The starting design was a nanobody of 116 residues, modelled against the addiction module toxin RelE from *Bifidobacterium*, the toxin half of a toxin–antitoxin pair. It sat across a face of the toxin built from helices, strands and a short loop, and reached it mainly with its second and third binding loops (CDR2 and CDR3). All structures and outcomes described here were computed, and none has been tested by experiment. Residues are numbered sequentially along each chain shown.

Target, RelE (the sequence may be one domain of it): MNSELRRIAFTPEYLQDLKRLKKKHVDVHAIDAAVRAIMQRETSLLATKYRDHALGGQWRGFRELHISGDWLLIYCINDDALTLVLTRTGSHDRLLSSRVDARTIRGYRRL

Starting nanobody: QVQLQESGGGLVQAGGSLRLSCVASGRTVSELFTVWFRQAPGKERKFVAAIWDGYTSYAESVKGRFTISRDNAKNTVHLQMNSLKPEDTAVYYCHSYGISEAEEYWGKGTQVTVSS

Predicted complex (target, then binder):
Amino acid sequence: MNSELRRIAFTPEYLQDLKRLKKKHVDVHAIDAAVRAIMQRETSLLATKYRDHALGGQWRGFRELHISGDWLLIYCINDDALTLVLTRTGSHDRLLSSRVDARTIRGYRRL
Amino acid sequence: QVQLQESGGGLVQAGGSLRLSCVASGRTVSELFTVWFRQAPGKERKFVAAIWDGYTSYAESVKGRFTISRDNAKNTVHLQMNSLKPEDTAVYYCHSYGISEAEEYWGKGTQVTVSS
Repeated sequence: MNSELRRIAFTPEYLQDLKRLKKKHVDVHAIDAAVRAIMQRETSLLATKYRDHALGGQWRGFRELHISGDWLLIYCINDDALTLVLTRTGSHDRLLSSRVDARTIRGYRRL
Repeated sequence: QVQLQESGGGLVQAGGSLRLSCVASGRTVSELFTVWFRQAPGKERKFVAAIWDGYTSYAESVKGRFTISRDNAKNTVHLQMNSLKPEDTAVYYCHSYGISEAEEYWGKGTQVTVSS
């Protein structure tokens, strides 16, 4: 069933990331189309336009896609709760310089 | 500031119909991911139906009986409830997400009571 996700969750880091992007006058509405593609399970669009792929290491179980250029969205899907968890968004360099505790990251998978 | 207001609840006999409305203000409803939840007394809140940009989803217990839709001109999301059963009795809430705002909005709820 292609419309089974029923809830969206936002991590505290996602909220902070959005505040930063808005301060820089980035048009954050571009996130909406990418989230819609995830919710609709548009696998081809995700793989091509968004270069969506699985993450490893401490981010195992998470995926990232490219909104445009260097602008990333990190997310996961909690299948038990039918929930899309929007975890982080921003430039590759910004997200790499951030430190997030592994226990905190693991907890987001259950949101 | 975004506000949601539900209406259309009431008393109805089993087999009857009601149409719920969720009117949004402060945002265009077409930009929102909107969900109807319901909560019976002493029970946890449960998913009923969702709509976003023409895409819809339903709980199995209401599939075929309920229809969610959007009227952009009136900035309203509707829930058409047919073939109502006593187990559909609950307070119905509309709930919306602003994704690029990382915000959630709730209405105050509307009571639906289905008598046997």

In CDR1, the binder's Phe33 rested on target residues Arg6, Ile8 and Met39, with framework residue Phe47 also against Arg6. In CDR2, Trp52 covered target Val35, Arg36 and Met39, Asp53 formed a salt bridge with Arg36, and Tyr55 lay on Arg36 and Gln40. In CDR3, Tyr97 met target Arg7, Ile8 and Phe10, while Ile99 sat among Ile8, Phe10 and Val35 and its backbone hydrogen-bonded to Tyr14. Ser100 bonded to Lys22 through its backbone and to His29 through its side chain, and Ala102 touched Phe10, Tyr14 and Leu15. Each mutant was compared with the working design, which changed only when a mutant ranked better.

The first mutant carried two edits: methionine in place of Tyr55 and serine in place of Ile99. Tyr55 had lain on target Arg36 and Gln40, and Ile99 had filled a greasy spot between Ile8, Phe10 and Val35. The pair was strongly disfavored by the calculation, and the working design stayed as it was. The model gave no reliable placement for the mutant, so its contacts cannot be read. Serine is small and polar, and probably suited that greasy spot poorly, but the two edits were not separated.

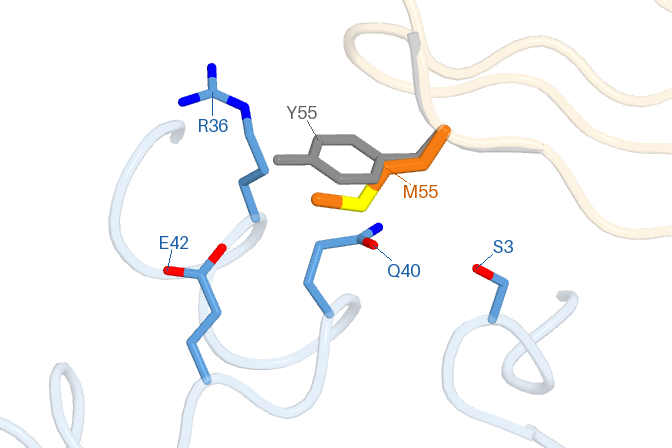
Methionine in place of Tyr55, with the old side chain in gray and the new one in orange, laid onto the earlier design's pose near target residues Ser3, Arg36, Gln40 and Glu42 in blue. Throughout, dashed lines are the polar contacts of just the one model drawn; some don't hold up in repeat predictions, and the text doesn't count them.

The next mutant put leucine in place of Tyr55 and aspartate in place of Ser100. Ser100 had held target Lys22 with its backbone and His29 with its side chain, and had also rested on Val28. This mutant ranked far worse and was set aside. Again no trustworthy placement emerged. An acid near Lys22 might have been expected to help, so simple charge pairing does not account for the result, and neither edit can be blamed alone.

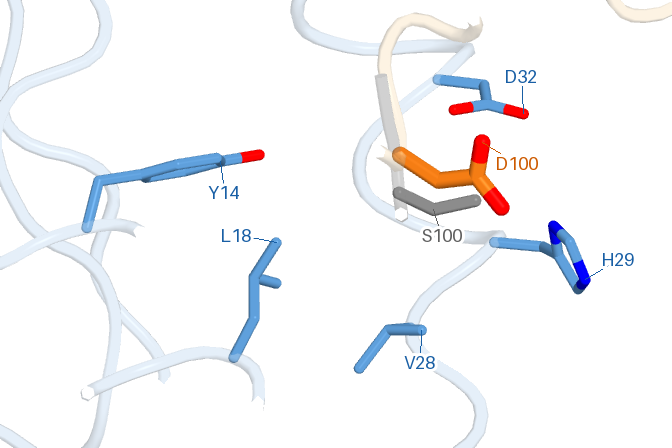
Aspartate in place of Ser100, laid onto the earlier design's pose, with target residues Tyr14, Leu18, Val28, His29 and Asp32.

A single edit followed, serine in place of Glu103, a CDR3 residue that had made only light contact with target Phe10. The modelled interface improved, and Ser103 was carried into the working design. The new side chain touched Phe10 just as lightly. Elsewhere, Trp52 gained a backbone hydrogen bond to Gln40 and Ile99 reached Leu86, while Asp53 lost its salt bridge with Arg36. One plausible reason is that an uncharged side chain is easier to place beside Phe10 than a charged one.

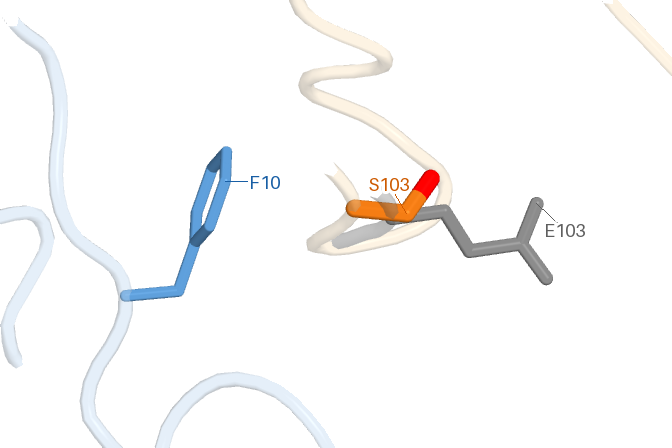
Serine in place of Glu103, beside target Phe10.

Leucine in place of Ile99 was then tried alone. In the working design, Ile99 touched target Ile8, Phe10, Val35 and Leu86, and its backbone bonded to Tyr14. The edit was predicted to be severely damaging and was not kept. Leu99 still met Ile8, Phe10 and Val35 but lost both Leu86 and the bond to Tyr14. Asp53 regained its salt bridge with Arg36, which evidently did not compensate. Since leucine is as greasy as isoleucine, the difference probably lay in shape: isoleucine branches right beside the backbone, and leucine one carbon further out.

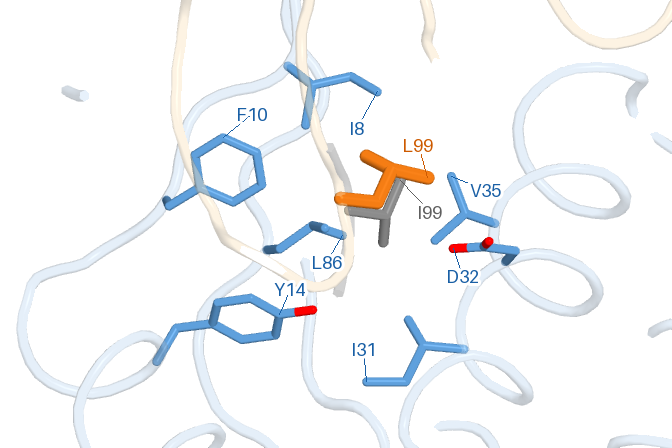
Leucine in place of Ile99, among target residues Ile8, Phe10, Tyr14, Ile31, Asp32, Val35 and Leu86.

In CDR1, leucine took the place of Phe33, which had covered target Arg6, Ile8 and Met39. The calculation saw practically no difference, and the working design kept its phenylalanine. Leu33 held on to Met39 only, while the binder's Phe37 took over contact with Arg6 from Phe47. Leucine is also hydrophobic, which may be why the smaller side chain was tolerated.

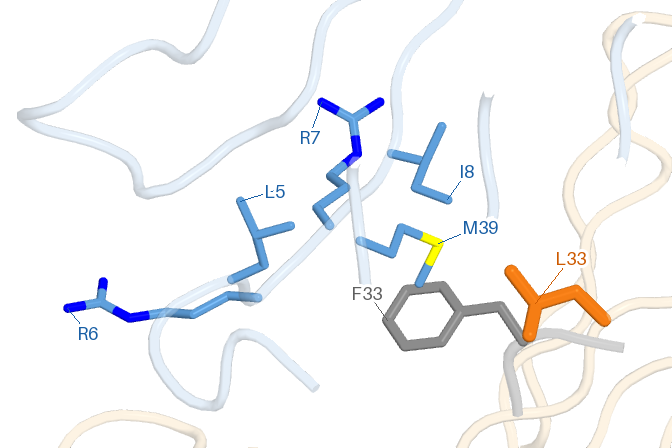
Leucine in place of Phe33, with target residues Leu5, Arg6, Arg7, Ile8 and Met39.

Another mutant combined leucine in place of Ser57 with leucine in place of Ile99. Ser57, in CDR2, had no lasting contact with the target, whereas Ile99 held the contacts already described. The mutant ranked far worse, and neither edit was kept. The nanobody settled in a shifted position. Leu57 brushed Met39, and Leu99 kept its backbone bond to Tyr14 but again lost Leu86, while Trp52 lost Val35 and its bond to Gln40. The result agreed with the earlier test of leucine at position 99, though the part played by Leu57 remained unknown.

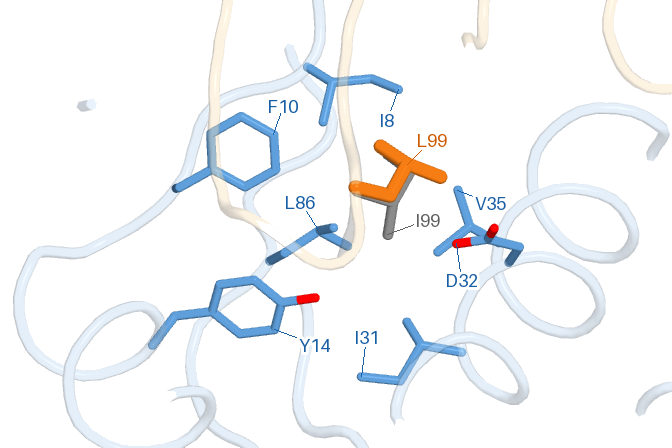
Leucine in place of Ile99 in the mutant that also carried leucine in place of Ser57, with target residues Ile8, Phe10, Tyr14, Ile31, Asp32, Val35 and Leu86.

Two CDR1 edits came next: glutamate in place of Phe33 and tyrosine in place of the binder's own Val35. Phe33 lay on target Arg6, Ile8 and Met39, and the binder's Val35 only grazed Arg6. Together they were predicted to diminish binding greatly, and the working design was unchanged. No dependable placement was obtained. A charged group where Phe33 had met Ile8 and Met39 is a likely problem, but the larger tyrosine may have contributed.

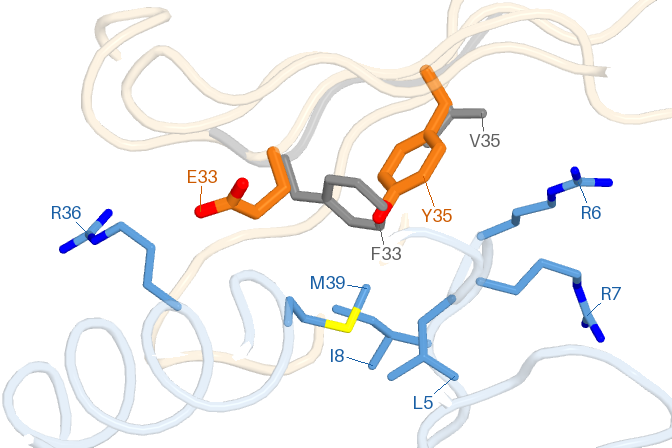
Glutamate in place of Phe33 and tyrosine in place of the binder's Val35, laid onto the earlier design's pose, with target residues Leu5, Arg6, Arg7, Ile8, Arg36 and Met39.

Tryptophan in place of Asp53 was paired with methionine in place of Ile99. Asp53 by then had only slight contact with target Arg36, and Ile99 was still in its greasy spot. The pair was heavily disfavored by the calculation and went no further. Trp53 lay on Arg36, and Met99 kept Ile8, Val35, Leu86 and the backbone bond to Tyr14 but lost Phe10. Trp52 gave up its bond to Gln40, and Ser100 its side-chain bonds to the backbone of Val28 and to Asp32. Methionine is unbranched, so it may have filled the site less well, although Trp53 could equally have been at fault.

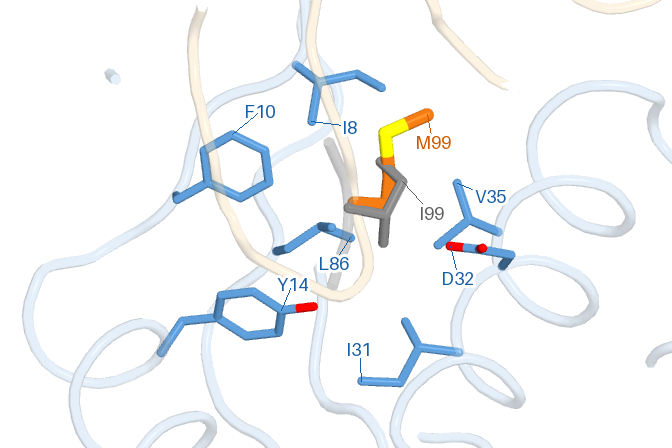
Methionine in place of Ile99, with target residues Ile8, Phe10, Tyr14, Ile31, Asp32, Val35 and Leu86.

The following mutant had tyrosine in place of Trp52 and isoleucine in place of Ser100. Trp52 had covered target Val35, Arg36 and Met39 and bonded to Gln40 through its backbone. Ser100 had rested on Val28 and His29, with its backbone bonded to Lys22 and its side chain to the backbone of Val28, His29 and Asp32. This mutant was predicted to boost binding, and both edits entered the working design. Tyr52 kept all three side-chain contacts but not the bond to Gln40. Ile100 kept Lys22, Val28 and His29 while giving up the side-chain hydrogen bonds. Tyr55 gained a side-chain bond to the backbone of Leu5, and Asp53 again paired with Arg36. A greasier residue against Val28 may have helped, but the two edits were not tested apart.

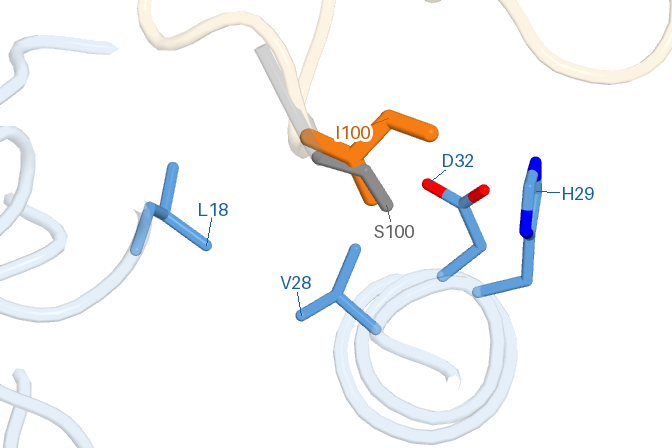
Isoleucine in place of Ser100, with target residues Leu18, Val28, His29 and Asp32.

Asparagine in place of Ser57 was then combined with serine in place of Ile100. Ser57 now touched target Glu4, and Ile100 lay on Val28 and His29 with its backbone bonded to Lys22. The mutant ranked level with the working design, which was retained. Asn57 stayed on Glu4 and added a side-chain hydrogen bond to the backbone of Leu5. Ser100 kept Lys22 and Val28 but lost His29. The asparagine may have offset a small loss at position 100, or neither edit mattered much.

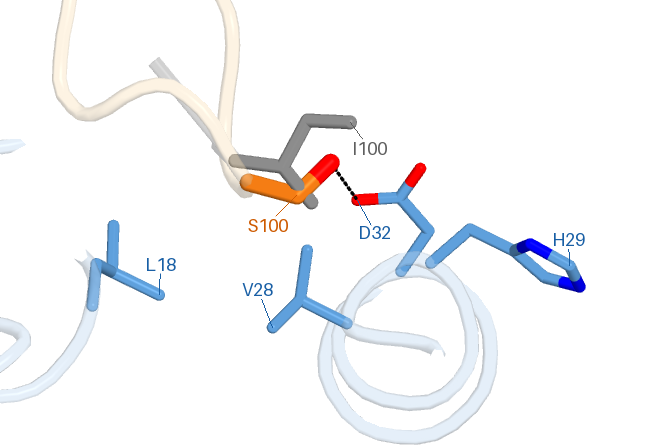
Serine in place of Ile100, with target residues Leu18, Val28, His29 and Asp32.

Serine in place of Ile100 was tested again, this time with glutamate in place of Ser103, which had only a faint contact with target Phe10. The modelled interface deteriorated, and the working design kept Ile100 and Ser103. Ser100 now bonded to Asp32 through both backbone and side chain but lost Lys22. Ile99 lost its bond to Tyr14 and its contact with Leu86, and Ala102 lost Leu15. Lys63 gained a salt bridge with Glu4, without rescuing the rank. Glutamate had also been the less favored residue at 103 when tested alone, so its return may explain part of the decline.

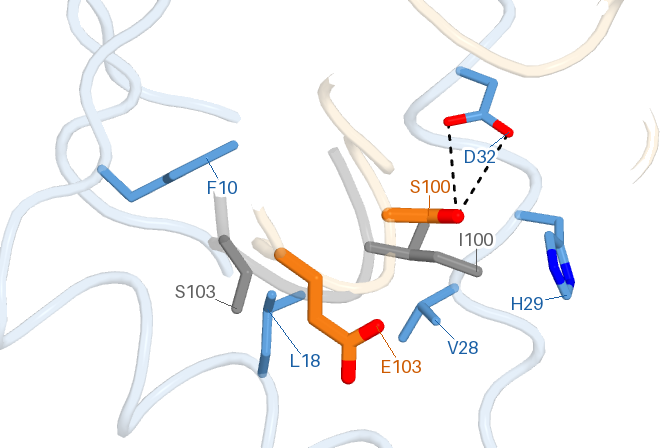
Serine in place of Ile100 and glutamate in place of Ser103, with target residues Phe10, Leu18, Val28, His29 and Asp32.

Glycine in place of Asp53 came together with valine in place of Gly98. Asp53 lay on target Arg36 and formed a salt bridge with it, while Gly98 had slight contact with Phe10. The mutant ranked better, and both edits joined the working design. Gly53 kept only faint contact with Arg36 and Gln40, and Val98 touched Phe10 no more firmly than glycine had. The contacts do not explain the gain. They show only that losing this salt bridge was compatible with a better prediction.

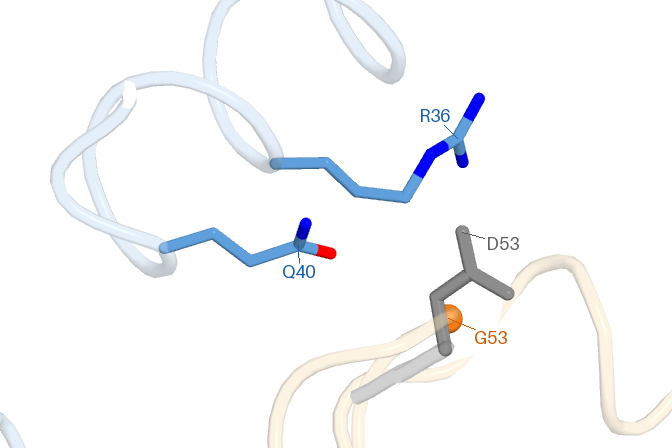
Glycine in place of Asp53, with target residues Arg36 and Gln40.

Tryptophan in place of Glu31 and asparagine in place of Tyr97 formed the next mutant. Glu31 had grazed target His29, and Tyr97 had lain across Arg7, Ile8 and Phe10. The outcome was essentially unchanged, so neither edit was adopted. Trp31 settled on Asp32, and Asn97 kept Phe10 alone. The new tryptophan contact may have made up for the smaller side chain at 97, but this pairing could not show it.

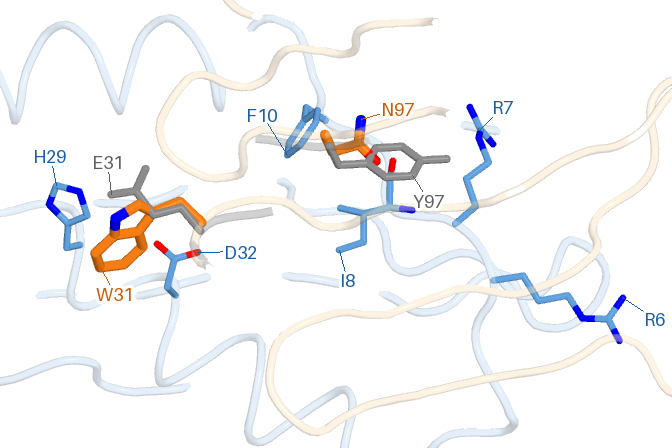
Asparagine in place of Tyr97 and tryptophan in place of Glu31, with target residues Arg6, Arg7, Ile8, Phe10, His29 and Asp32.

Position 97 changed again, to aspartate in place of Tyr97, alongside tryptophan in place of Tyr55. Tyr55 now rested on target Met39 and Gln40, bonded to Gln40 through its backbone and to the backbone of Leu5 through its side chain. The pair was disfavored by the calculation and dropped. Trp55 lay on Leu5, Met39 and Gln40 and bonded to the backbone of Met39, but both earlier bonds were gone. Asp97 kept only Phe10. Tryptophan lacks tyrosine's hydroxyl, a possible handicap here, though aspartate may share the responsibility.

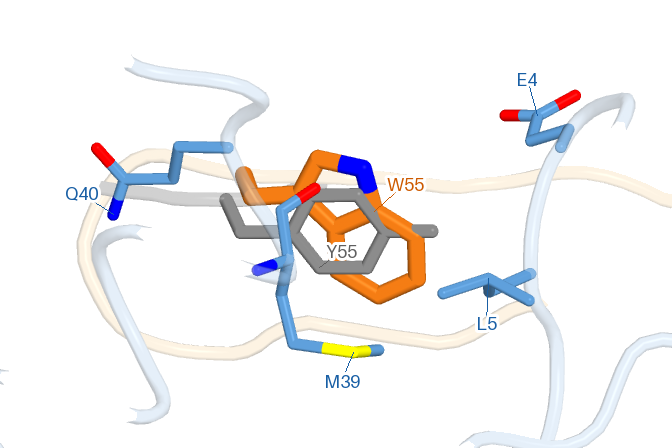
Tryptophan in place of Tyr55, with target residues Glu4, Leu5, Met39 and Gln40.

Arginine in place of Tyr58 was a lone edit in CDR2, where Tyr58 had only light contact with target Glu4 and Arg6. It was predicted to be tolerated, with no real change in rank, and the working design kept tyrosine. Arg58 had no lasting contact with the target, and Ser57 lost its hydrogen bond to Glu4. Since Tyr58 contributed so little contact, a neutral result is unsurprising.

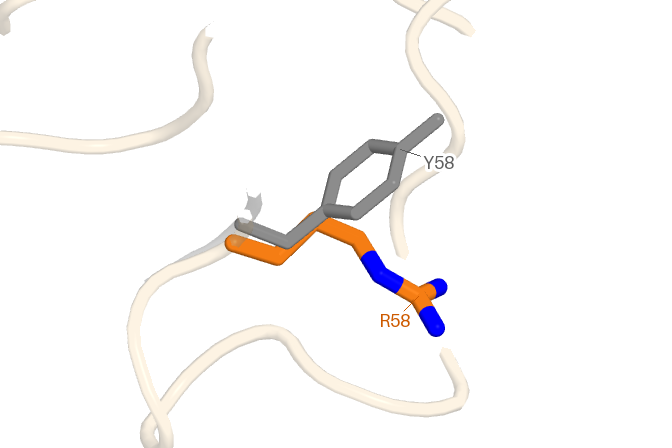
Arginine in place of Tyr58, with no target residue close enough to be drawn.

Leucine in place of Tyr55 then appeared with tyrosine in place of Ala59, a residue that had just reached target Arg6. The mutant ranked worse, and the working design stood. Leu55 kept Met39 and Gln40 but neither of Tyr55's hydrogen bonds, and Tyr59 touched Arg6 as faintly as alanine had. Tyr52 also lost a bond to Asp32, and Ser57 its bond to Glu4. Leucine has no polar group with which to replace tyrosine's side-chain bond, a likely but unisolated cause.

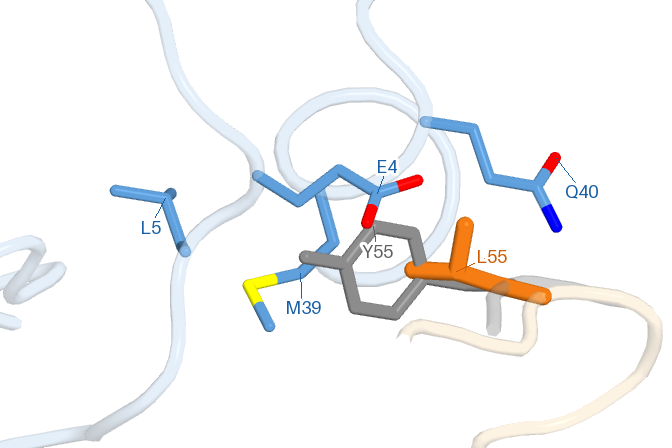
Leucine in place of Tyr55, with target residues Glu4, Leu5, Met39 and Gln40.

Serine in place of Tyr97 was joined to valine in place of Ile99. Tyr97 still covered target Arg7, Ile8 and Phe10, and Ile99 met Ile8, Val35 and Leu86, with its backbone bonded to Tyr14. The calculation placed this mutant on a par with the working design, which was not replaced. Ser97 retained only Phe10, whereas Val99 kept every contact of the isoleucine. Valine shares isoleucine's branch beside the backbone, which may be why it was accommodated.

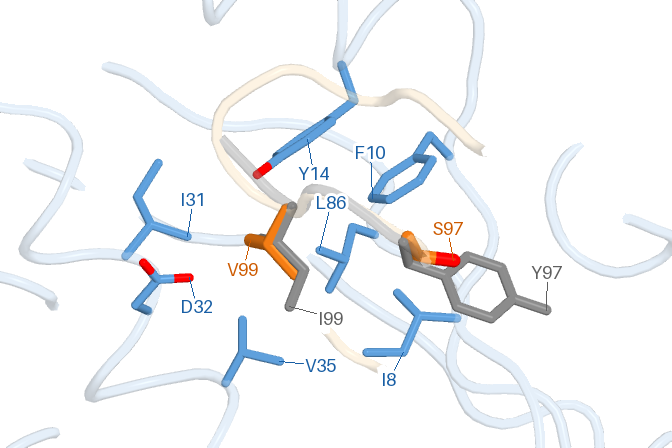
Valine in place of Ile99 and serine in place of Tyr97, with target residues Ile8, Phe10, Tyr14, Ile31, Asp32, Val35 and Leu86.

The overall best was therefore the working design set by glycine at 53 and valine at 98, which also carried Tyr52, Ile100 and Ser103. It ranked far better than the starting nanobody, and its interface was predicted with confidence.

Final nanobody: QVQLQESGGGLVQAGGSLRLSCVASGRTVSELFTVWFRQAPGKERKFVAAIYGGYTSYAESVKGRFTISRDNAKNTVHLQMNSLKPEDTAVYYCHSYVIIEASEYWGKGTQVTVSS

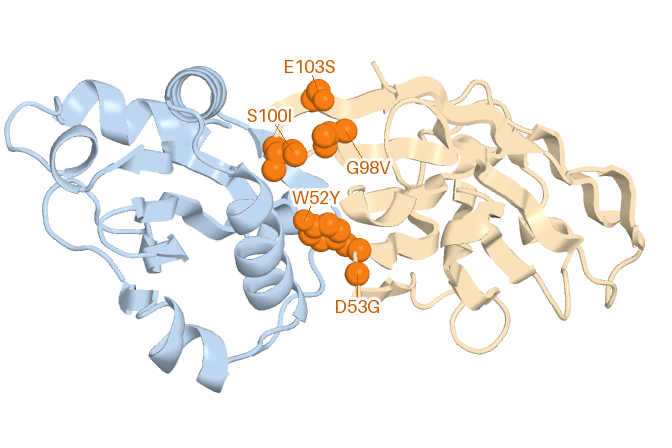
The whole final complex, with the target in pale blue, the nanobody in pale orange, and the side chains that differ from the start as orange spheres.

For this face of RelE, the predictions favor a branched, greasy residue at binder position 99, set against target Ile8, Val35 and Leu86 with its backbone bonded to Tyr14. Isoleucine served best and valine appeared acceptable. Leucine alone was strongly disfavored, and the mutants with methionine or serine there also fell far behind. Position 33 favors a hydrophobic side chain near Ile8 and Met39, either phenylalanine or leucine, and a charge there is best avoided.

Tyrosine is the safest choice at 55, where it reached Leu5, Met39 and Gln40. Every mutant that replaced it ranked worse, though always with a second edit. An aromatic residue at 52 covers Val35 and Arg36, and tyrosine came in with an improvement. Isoleucine at 100 arrived in the same mutant, so its own value is unsettled, and serine there gave mixed results. Serine is favored over glutamate at 103.

Position 97 seems more forgiving, since mutants with asparagine or serine held level despite losing contacts. Position 58 tolerated arginine. The salt bridge from Asp53 to Arg36 looks dispensable, because the design improved without it, although valine at 98 came in alongside glycine at 53. Overall, the predictions favor keeping the greasy center well fitted over adding charged pairs at its edge.